Mutations in an antibody Fv designed against an HTH cro/C1-type domain-containing protein of the Rhizobium/Agrobacterium group

Target sequence: MLTTLEVEVLRNMALVMEQEREKRGMTTRELARLCELSESDYLGILDGSVNLRLSAIDRIGSNLGIPLVQLFGGPSGKLSLS

Starting Fv, with heavy chain (HC) and light chain (LC) each numbered sequentially: VH: QVQLVQSGAEVKKPGESVKVSCKASGYTFTIDLIHWVRQAPGQGLEWMGWIILNNGGTQYNEKFKGRVTITADKSTSTAYMELSSLRSEDTAVYYCARFSLLIFYWGQGTTVTVSS VL: DIQMTQSPSSLSASVGDRVTITCKASQNIYSFLAWYQQKPGKAPKLLISSASSLKSGVPSRFSGSGSGTDFTLTISSLQPEDFATYFCQQYRTLSLTFGQGTKVEIK

The two are predicted to dock like this:
Amino acid sequence: MLTTLEVEVLRNMALVMEQEREKRGMTTRELARLCELSESDYLGILDGSVNLRLSAIDRIGSNLGIPLVQLFGGPSGKLSLS
Amino acid sequence: QVQLVQSGAEVKKPGESVKVSCKASGYTFTIDLIHWVRQAPGQGLEWMGWIILNNGGTQYNEKFKGRVTITADKSTSTAYMELSSLRSEDTAVYYCARFSLLIFYWGQGTTVTVSS
Amino acid sequence: DIQMTQSPSSLSASVGDRVTITCKASQNIYSFLAWYQQKPGKAPKLLISSASSLKSGVPSRFSGSGSGTDFTLTISSLQPEDFATYFCQQYRTLSLTFGQGTKVEIK
């Protein structure tokens, strides 16, 4: 069962990935490739339909050059406390 | 394919309550978050609140404080919105919308008419 | 709450016209803005997400631009099926807020 915090963290990751894609001027296919994901998996992350292992999340952060604390904290880099 | 199917139209009198259902289907979700939004005739959209189906957590728009209750039945993947103490200005189309992370799926809408 | 101010509230245009609609956020929402089209009696249809990302199946005459607080939806050559109401929605927060809408009518 997902907690409210887990939902926020997963949403923050999707927001940061999309922000990064826009910054780089890439399509969803191109960014997915950079993250070593299929486009369908990338779109599933945005839709909340894909369950990712921690190793995949770490790889996404590494390939984008984004620290995990920023991925989980969203565009501001800070988690909500409630 | 994700589908949100809402219950049928309702006609109510002032002071009554209405409960609208929204059944989600066609999904494999890690996150299952349902928003409720309404639209009065000729007007814009107004957010009412959300529920996380996974845990029952909710947040409400302060405008509806005390009158709106959002609930869920995980076994049927159905969200409910109940609005009490109805007034004529509550006449609107009520939408459920699944806003998972960044993608928004809408139900077909439920017309609620409040008249004497 | 993040307030979304949309303009104009309505406009009249002819088939073939270029139409521009603006949306302003009361706080920085980065690029977390969506544009919707809504026809009478129908649920909103998503056109653009992330301020500029055109959704699959949406005609290329629709485009979006902007970031931060100022956003624009453009229809480069209006078609008969484009007469509808358009509105923006911020999704930086889960407490969603919407623009009031812009009704695009036949001149």
């Amino acid at each position: 069962m997902l907690t409210t915090l887990e939902v926020e963290v997963l949403r923050n990751m999707a927001l940061v990935m999309e922000q990064e894609r826009e910054k780089r001027g890439m399509t969803t296919r191109e960014l997915a490739r950079l993250c070593e994901l299929s486009e369908s998996d990338y779109l599933g992350i945005l839709d909340g339909s894909v369950n990712l292992r921690l190793s995949a999340i770490d790889r996404i952060g590494s390939n984008l050059g984004i620290p995990l604390v920023q991925l989980f904290g969203g565009p501001s880099g800070k988690l909500s406390l409630s | 394919q994700v589908q949100l199917v809402q219950s049928g139209a309702e006609v109510k009198k002032p002071g009554e309550s209405v409960k609208v259902s929204c059944k989600a289907s066609g999904y494999t979700f890690t996150i299952d978050l349902i928003h409720w939004v309404r639209q009065a005739p000729g007007q814009g959209l107004e957010w009412m609140g959300w529920i996380i189906l996974n845990n029952g957590g909710t947040q409400y728009n302060e405008k509806f404080k005390g009158r709106v209750t959002i609930t869920a039945d995980k076994s049927t993947s159905t969200a409910y919105m109940e609005l009490s103490s109805l007034r004529s200005e509550d006449t609107a189309v009520y939408y459920c919308a699944r806003f998972s992370l960044l993608i928004f799926y809408w139900g077909q809408g439920t017309t609620v008419t409040v008249s004497s | 709450d993040i307030q979304m101010t949309q303009s104009p509230s309505s406009l009249s245009a002819s088939v073939g016209d270029r139409v521009t609609i603006t949306c302003k956020a009361s706080q920085n929402i980065y690029s977390f803005l969506a544009w919707y089209q809504q026809k009478p009696g129908k649920a909103p249809k998503l056109l653009i997400s992330s301020a500029s990302s055109l959704k699959s199946g949406v005609p290329s005459r629709f485009s979006g631009s902007g970031s931060g607080t100022d956003f624009t939806l453009t229809i480069s050559s209006l078609q008969p099926e484009d007469f509808a109401t358009y509105f923006c929605q911020q999704y930086r927060t889960l407490s969603l807020t919407f623009g009031q809408g812009t009704k695009v009518e036949i001149k």

All structures and mutational effects described here come from computational prediction, not measurement.

Mutant 1. With HC L101H installed, the Fv is predicted to be an inferior binder to the starting design. HC L101, in CDR-H3, lies against target L10, R11, A14, L46 and G48, a largely nonpolar patch. The mutant cannot be placed reliably on the target, but a polar imidazole plausibly suits this patch less well than leucine.

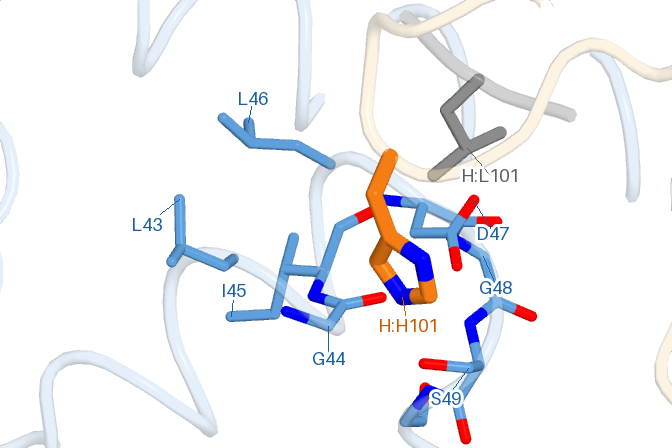
HC L101H overlaid on the earlier pose near target L46, D47 and G48, with the old side chain gray, the new one orange and target residues blue. These views use one predicted model apiece and draw its polar contacts as dashes; the text follows the consensus of the predictions, so the two can differ.

Mutant 2. With HC L33G+N54Y+S100V, predicted binding comes out weaker than for the starting design, which remains the best design so far. HC L33 (CDR-H1) only grazes target V7, and HC N54 (CDR-H2) grazes target M1 and L2. HC S100 (CDR-H3) rests on target D47 and hydrogen bonds to its backbone. Valine lacks the serine hydroxyl, which may matter, but the mutant's pose is uncertain and the three effects cannot be separated.

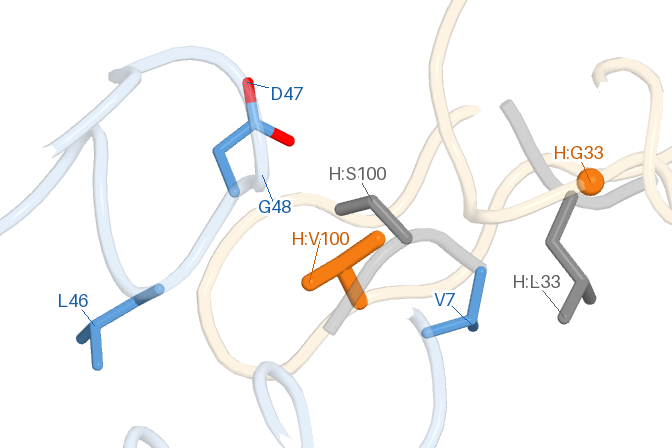
HC S100V and L33G overlaid on the earlier pose, with target V7, L46, D47 and G48.

Mutant 3. Swapped into the best design so far, LC Y30K is predicted to impair binding. The CDR-L1 tyrosine lies against target P75, and aromatic rings pair well with proline. A flexible, charged lysine probably replaces that surface poorly, although no dependable pose is available to show it.

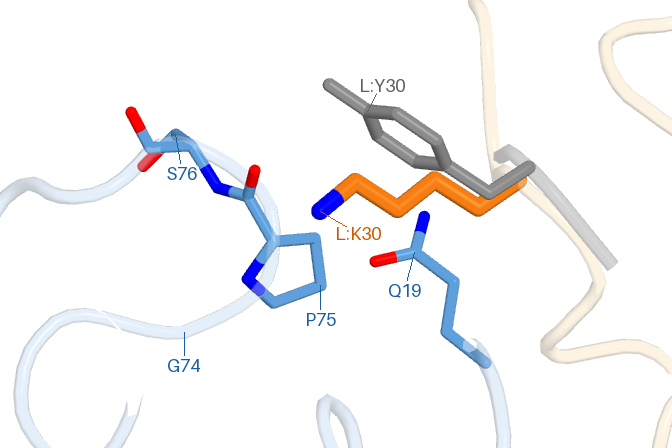
LC Y30K overlaid on the earlier pose beside target Q19, P75 and S76.

Mutant 4. If HC I31F is introduced, the best design so far is predicted to be outperformed, and the mutation is carried forward. In CDR-H1, isoleucine contacts target L2, V7 and L10, whereas phenylalanine contacts target L2, V7 and G48. The backbone hydrogen bonds from HC positions 30 and 31 to target G48 disappear, while HC L102 gains contact with target D47. The ring may fit this nonpolar surface better or help reseat the neighboring loops, but the contacts alone do not explain the gain.

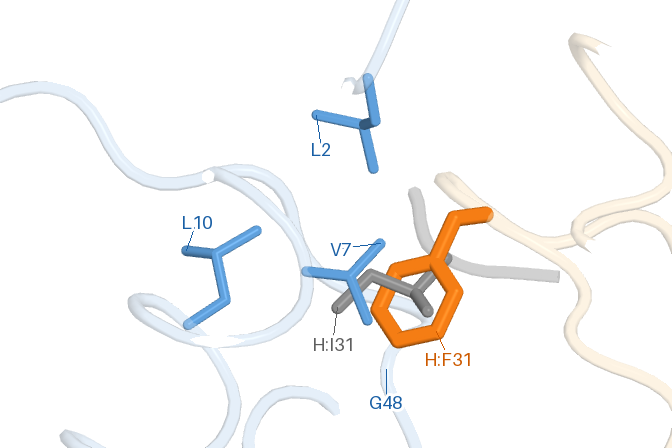
HC I31F with target L2, V7, L10 and G48.

Mutant 5. HC F31R combined with LC F32R+L94G gives a large predicted loss of affinity. Three hydrophobic side chains go at once: HC F31 on target L2, V7 and G48, LC F32 (CDR-L1) on target L15, and LC L94 (CDR-L3) on target R11. No reliable pose emerges. Replacing them with two charges and a glycine plausibly strips away nonpolar packing, though no single mutation can be blamed.

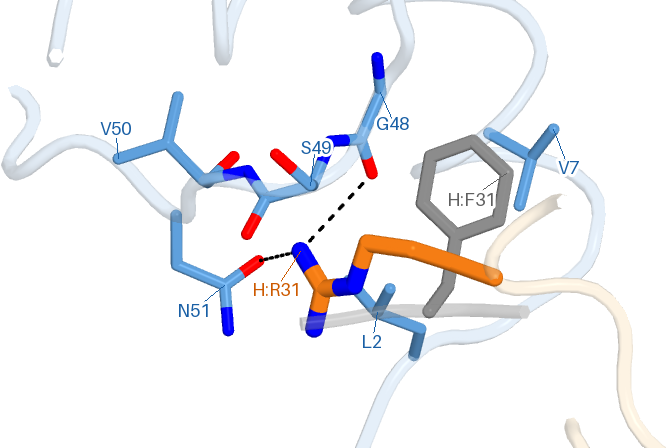
HC F31R with target L2, V7, G48 and S49.

Mutant 6. Modelling indicates that HC L33V+R98H+S100E with LC Y30N greatly weakens the interface. In the best design so far, HC R98 and S100 of CDR-H3 hydrogen bond to the backbone of target D47 and L46, respectively, and S100 also rests on target D47. LC Y30 covers target Q19 and P75, and HC L33 scarcely reaches target V7. The new arrangement is unresolved, but removing an arginine and adding a glutamate beside a target aspartate is a likely electrostatic penalty.

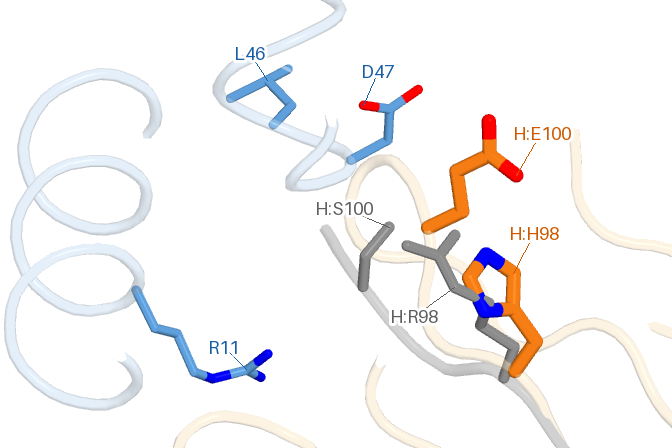
HC S100E and R98H overlaid on the earlier pose, with target R11, L46 and D47.

Mutant 7. With HC F31V+W50Y+R98N+L102Y installed, the Fv is expected to be a far inferior binder. The mutations shrink HC F31, replace the HC R98 side chain near target D47, and put a larger ring where HC L102 (CDR-H3) sits against target L43, L46 and D47. HC W50 (CDR-H2) has only marginal contact with target T4. Lost contacts and crowding are both possible, and without a trustworthy pose the cause stays open.

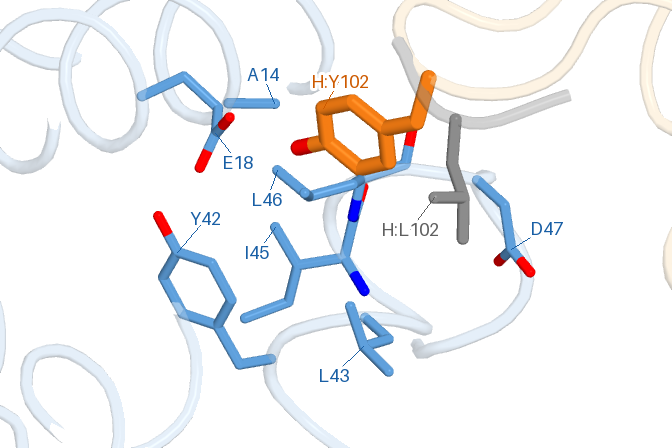
HC L102Y overlaid on the earlier pose among target A14, E18, L43, L46 and D47.

Mutant 8. With LC Y91Q, computed binding comes out far weaker than for the best design so far. This CDR-L3 residue hydrogen bonds to target R11 through its own backbone, which glutamine could also do, so that contact does not explain the loss. The mutant has no well-defined pose; the tyrosine ring may be needed to hold the loop in shape.

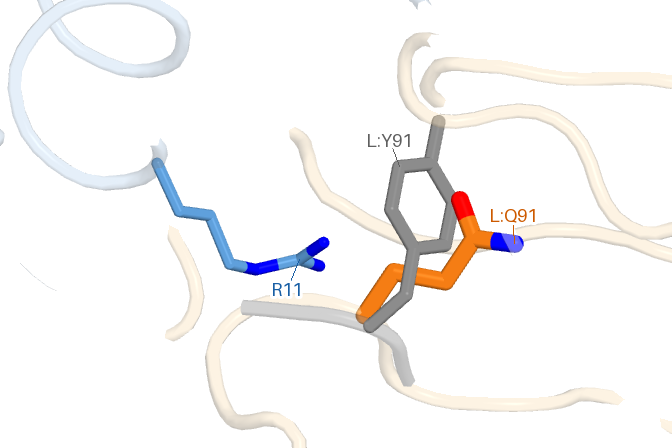
LC Y91Q overlaid on the earlier pose next to target R11.

Mutant 9. Swapped into the best design so far, LC F32L is predicted to impair binding severely. Phenylalanine rests on the helical target residue L15, and the leucine mutant cannot be positioned with any certainty. Both side chains are hydrophobic, so the size or flat shape of the ring seems to be what matters.

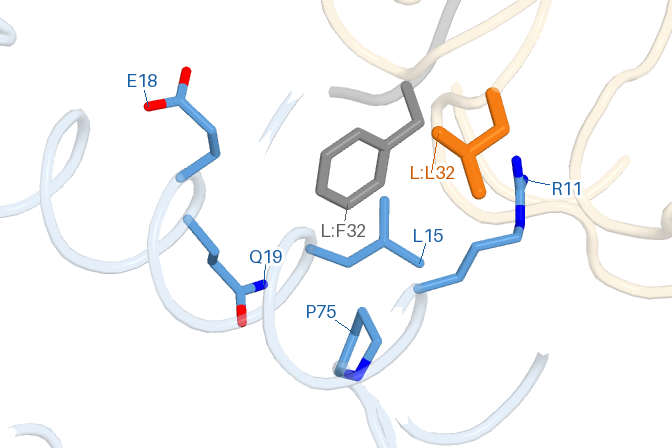
LC F32L with target R11, L15, E18 and Q19.

Mutant 10. If HC I52M and LC S31Y+S50T+R92E are introduced, the best design so far is expected to remain the better binder. HC I52 (CDR-H2) contacts target V7, and LC S31 (CDR-L1) hydrogen bonds to target E22. LC S50 (CDR-L2) just brushes target E22, as LC R92 (CDR-L3) does target R11, L15 and S76. A bulky tyrosine might disrupt the hydrogen bond, but the mutant's placement is uncertain and any of the four could contribute.

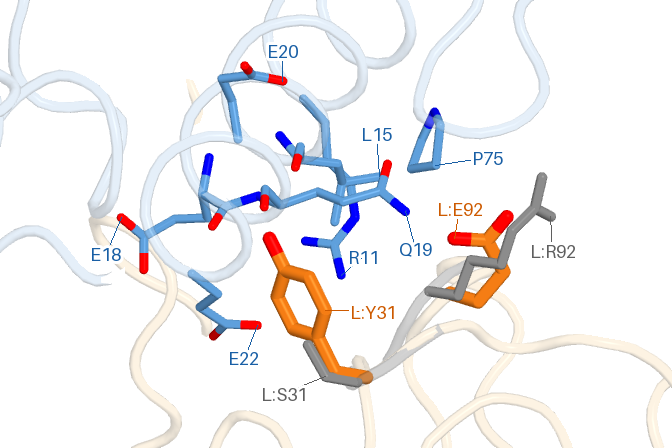
LC R92E and S31Y overlaid on the earlier pose, with target R11, L15, E22 and P75.

Mutant 11. HC F29K+T30I combined with LC S31Q+R92Y gives a large predicted gain in affinity, and all four mutations are kept. In CDR-H1, HC T30 touches target N51 and hydrogen bonds to the backbone of target S49; isoleucine gives up that bond but lies across target L2, S49 and N51. HC K29 keeps only a trace of the phenylalanine's contact with target S49. LC Q31 rests against target E22 in place of the serine's hydrogen bond. LC Y92 turns marginal contacts into packing on target L15 and P75, and its backbone hydrogen bonds to target R11. Broader nonpolar contact in both chains is a reasonable explanation, although no mutation is tested alone.

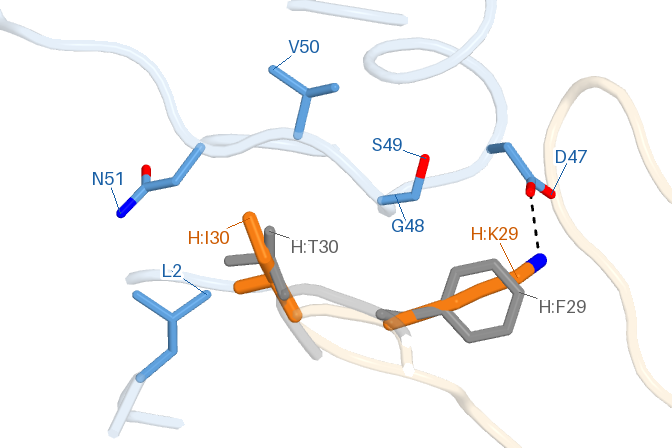
HC T30I and F29K with target L2, D47, S49 and N51.

Mutant 12. Modelling indicates that HC N54V+I103Y with LC Y92L strengthens the interface, making this the best design so far. HC V54 remains peripheral, skimming target L2 as well as M1. HC Y103 (CDR-H3) lies on target D47, as the isoleucine does. LC L92 retains the backbone hydrogen bond to target R11 and the contact with target P75, but no longer covers target L15. These small differences do not account for the improvement.

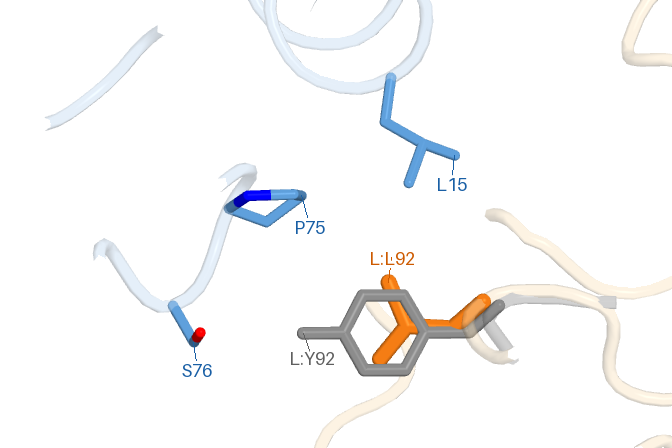
LC Y92L with target L15, P75 and S76.

Mutant 13. With HC S100R+L102I and LC F32V installed, the Fv is predicted to be a far inferior binder. HC R100 still touches target D47 but loses the serine's hydrogen bond to it. HC position 102 shifts from target L43, L46 and D47 to target L15, E18 and L46, and LC V32 hardly reaches target L15. The backbone hydrogen bond between HC L101 and target L46 disappears, as do the LC Q31 contacts with target E22. New contacts of HC Y103 with target L46 and LC Y30 with target S76 apparently fail to compensate.

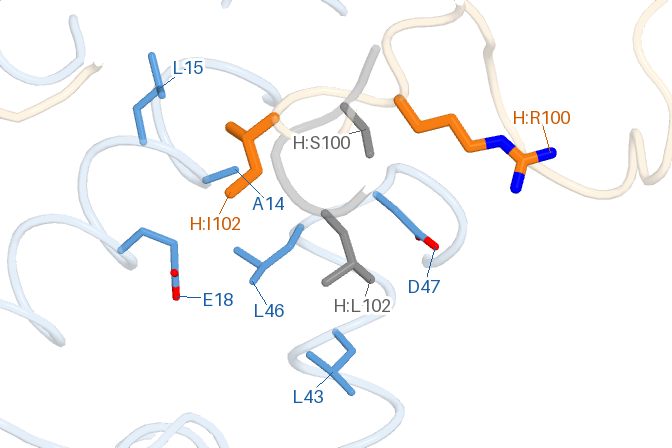
HC S100R and L102I with target L15, E18, L43, L46 and D47.

Mutant 14. With HC F31L and LC F32R+L94V, predicted binding comes out weaker than for the best design so far. HC L31 exchanges target L2 for L10 and restores a backbone hydrogen bond with target G48. LC R32 stays on target L15 and adds a salt bridge to target E22, while LC V94 stays on target R11. However, LC Q31 loses its hydrogen bond to target E22 and LC L92 leaves target P75. The new polar bonds seem not to repay the combined losses.

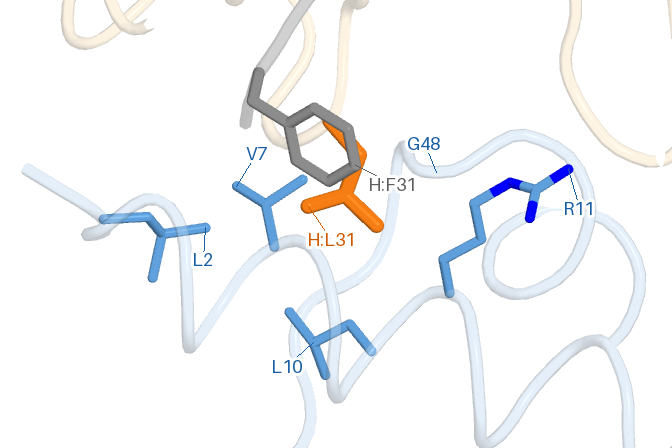
HC F31L with target L2, V7, L10 and G48.

Mutant 15. Swapped into the best design so far, LC F32I is predicted to impair binding. Isoleucine still contacts target L15, and LC S50 even gains a hydrogen bond to target E22, so the contacts give no clear cause. Together with LC F32L, the result suggests that an aliphatic side chain cannot stand in for the ring.

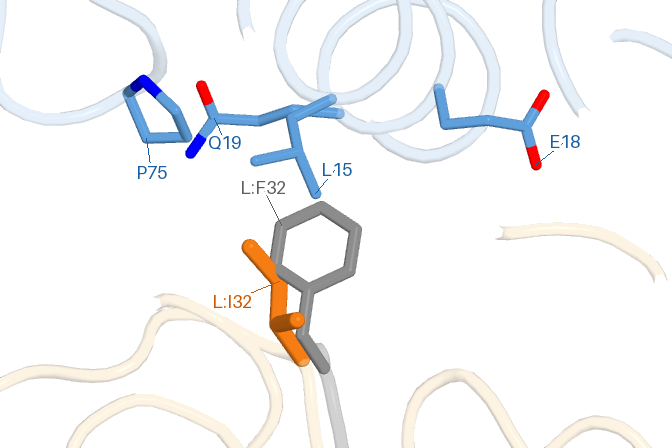
LC F32I with target L15, E18, Q19 and P75.

Mutant 16. If LC S50R is introduced, the best design so far is predicted to be roughly matched, and the mutation is not adopted. Serine only brushes target E22, whereas arginine forms a salt bridge with target E18. It also approaches the like-charged target R21, and LC Q31 loses its hydrogen bond to target E22. These effects may cancel.

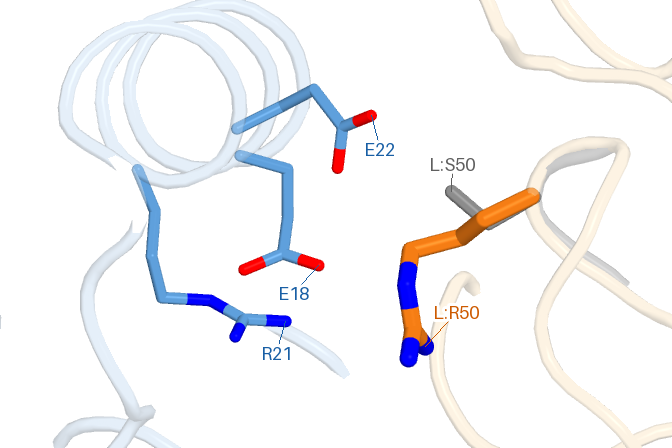
LC S50R with target E18, R21 and E22.

Mutant 17. HC F31Q gives approximate parity in predicted affinity and is not carried forward. Glutamine gives up target L2 and V7, keeps target G48 and picks up target L10. In this background, the position evidently needs neither an aromatic ring nor a strictly hydrophobic side chain.

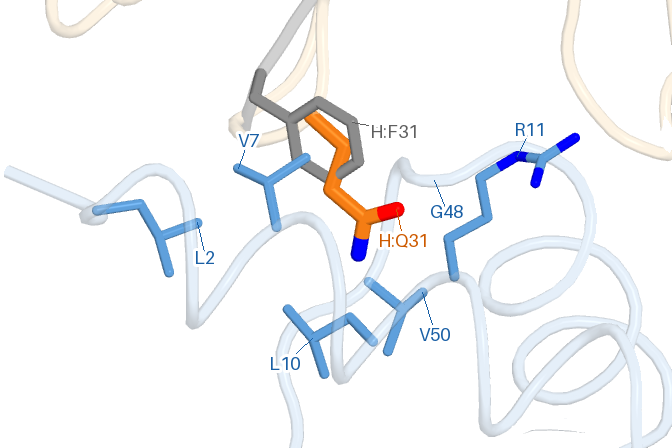
HC F31Q with target L2, V7, L10 and G48.

The best design overall is mutant 12, which is predicted to bind far better than the starting Fv and has a confidently modelled interface. It carries HC F29K+T30I+I31F+N54V+I103Y and LC S31Q+R92L.

Final sequence: VH: QVQLVQSGAEVKKPGESVKVSCKASGYTKIFDLIHWVRQAPGQGLEWMGWIILVNGGTQYNEKFKGRVTITADKSTSTAYMELSSLRSEDTAVYYCARFSLLYFYWGQGTTVTVSS VL: DIQMTQSPSSLSASVGDRVTITCKASQNIYQFLAWYQQKPGKAPKLLISSASSLKSGVPSRFSGSGSGTDFTLTISSLQPEDFATYFCQQYLTLSLTFGQGTKVEIK

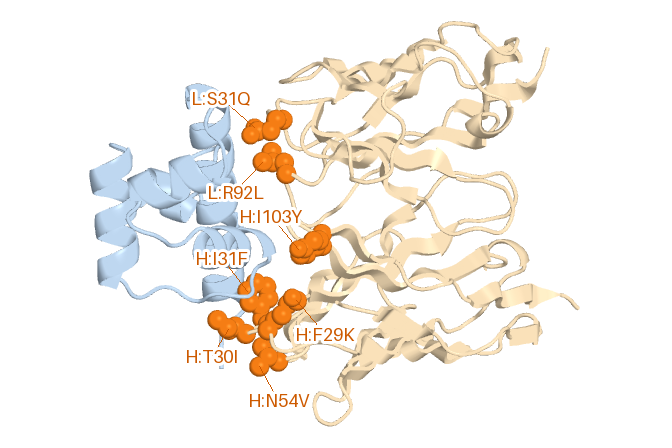
The final complex, with the target pale blue, the Fv pale orange and side chains that differ from the start as orange spheres.

For this target, the predictions favor nonpolar packing surrounded by well-placed hydrogen bonds. Single mutants support leucine over histidine at HC 101, which ends up on target A14, L15 and L46. They also support aromatic rings at LC 30 (against target Q19 and P75), LC 32 (against target L15) and LC 91, whose backbone binds target R11. HC 31, beside target L2, V7 and G48, is more permissive: phenylalanine improves on isoleucine, but glutamine does about as well as phenylalanine in the later background.

Other preferences rest on combined mutations and the final model, and are less certain. Target D47 is met by salt bridges from HC K29 and R98, a hydrogen bond from HC S100, and packing from HC L102 and Y103. HC I30 supplies a nonpolar side chain for target L2 and the S49–N51 loop, LC L92 does so for target P75, and LC Q31 offers a neutral hydrogen-bonding partner to target E22.

The predictions argue against replacing the three light-chain rings with the aliphatic, polar or charged residues tried, and against disturbing the CDR-H3 residues around target L46 and D47, where every mutant involving HC 98, 100, 101 or 102 fares worse. Arginines that reach target E18 or E22 bring no predicted gain, and in both cases the new salt bridge comes with the loss of an existing hydrogen bond.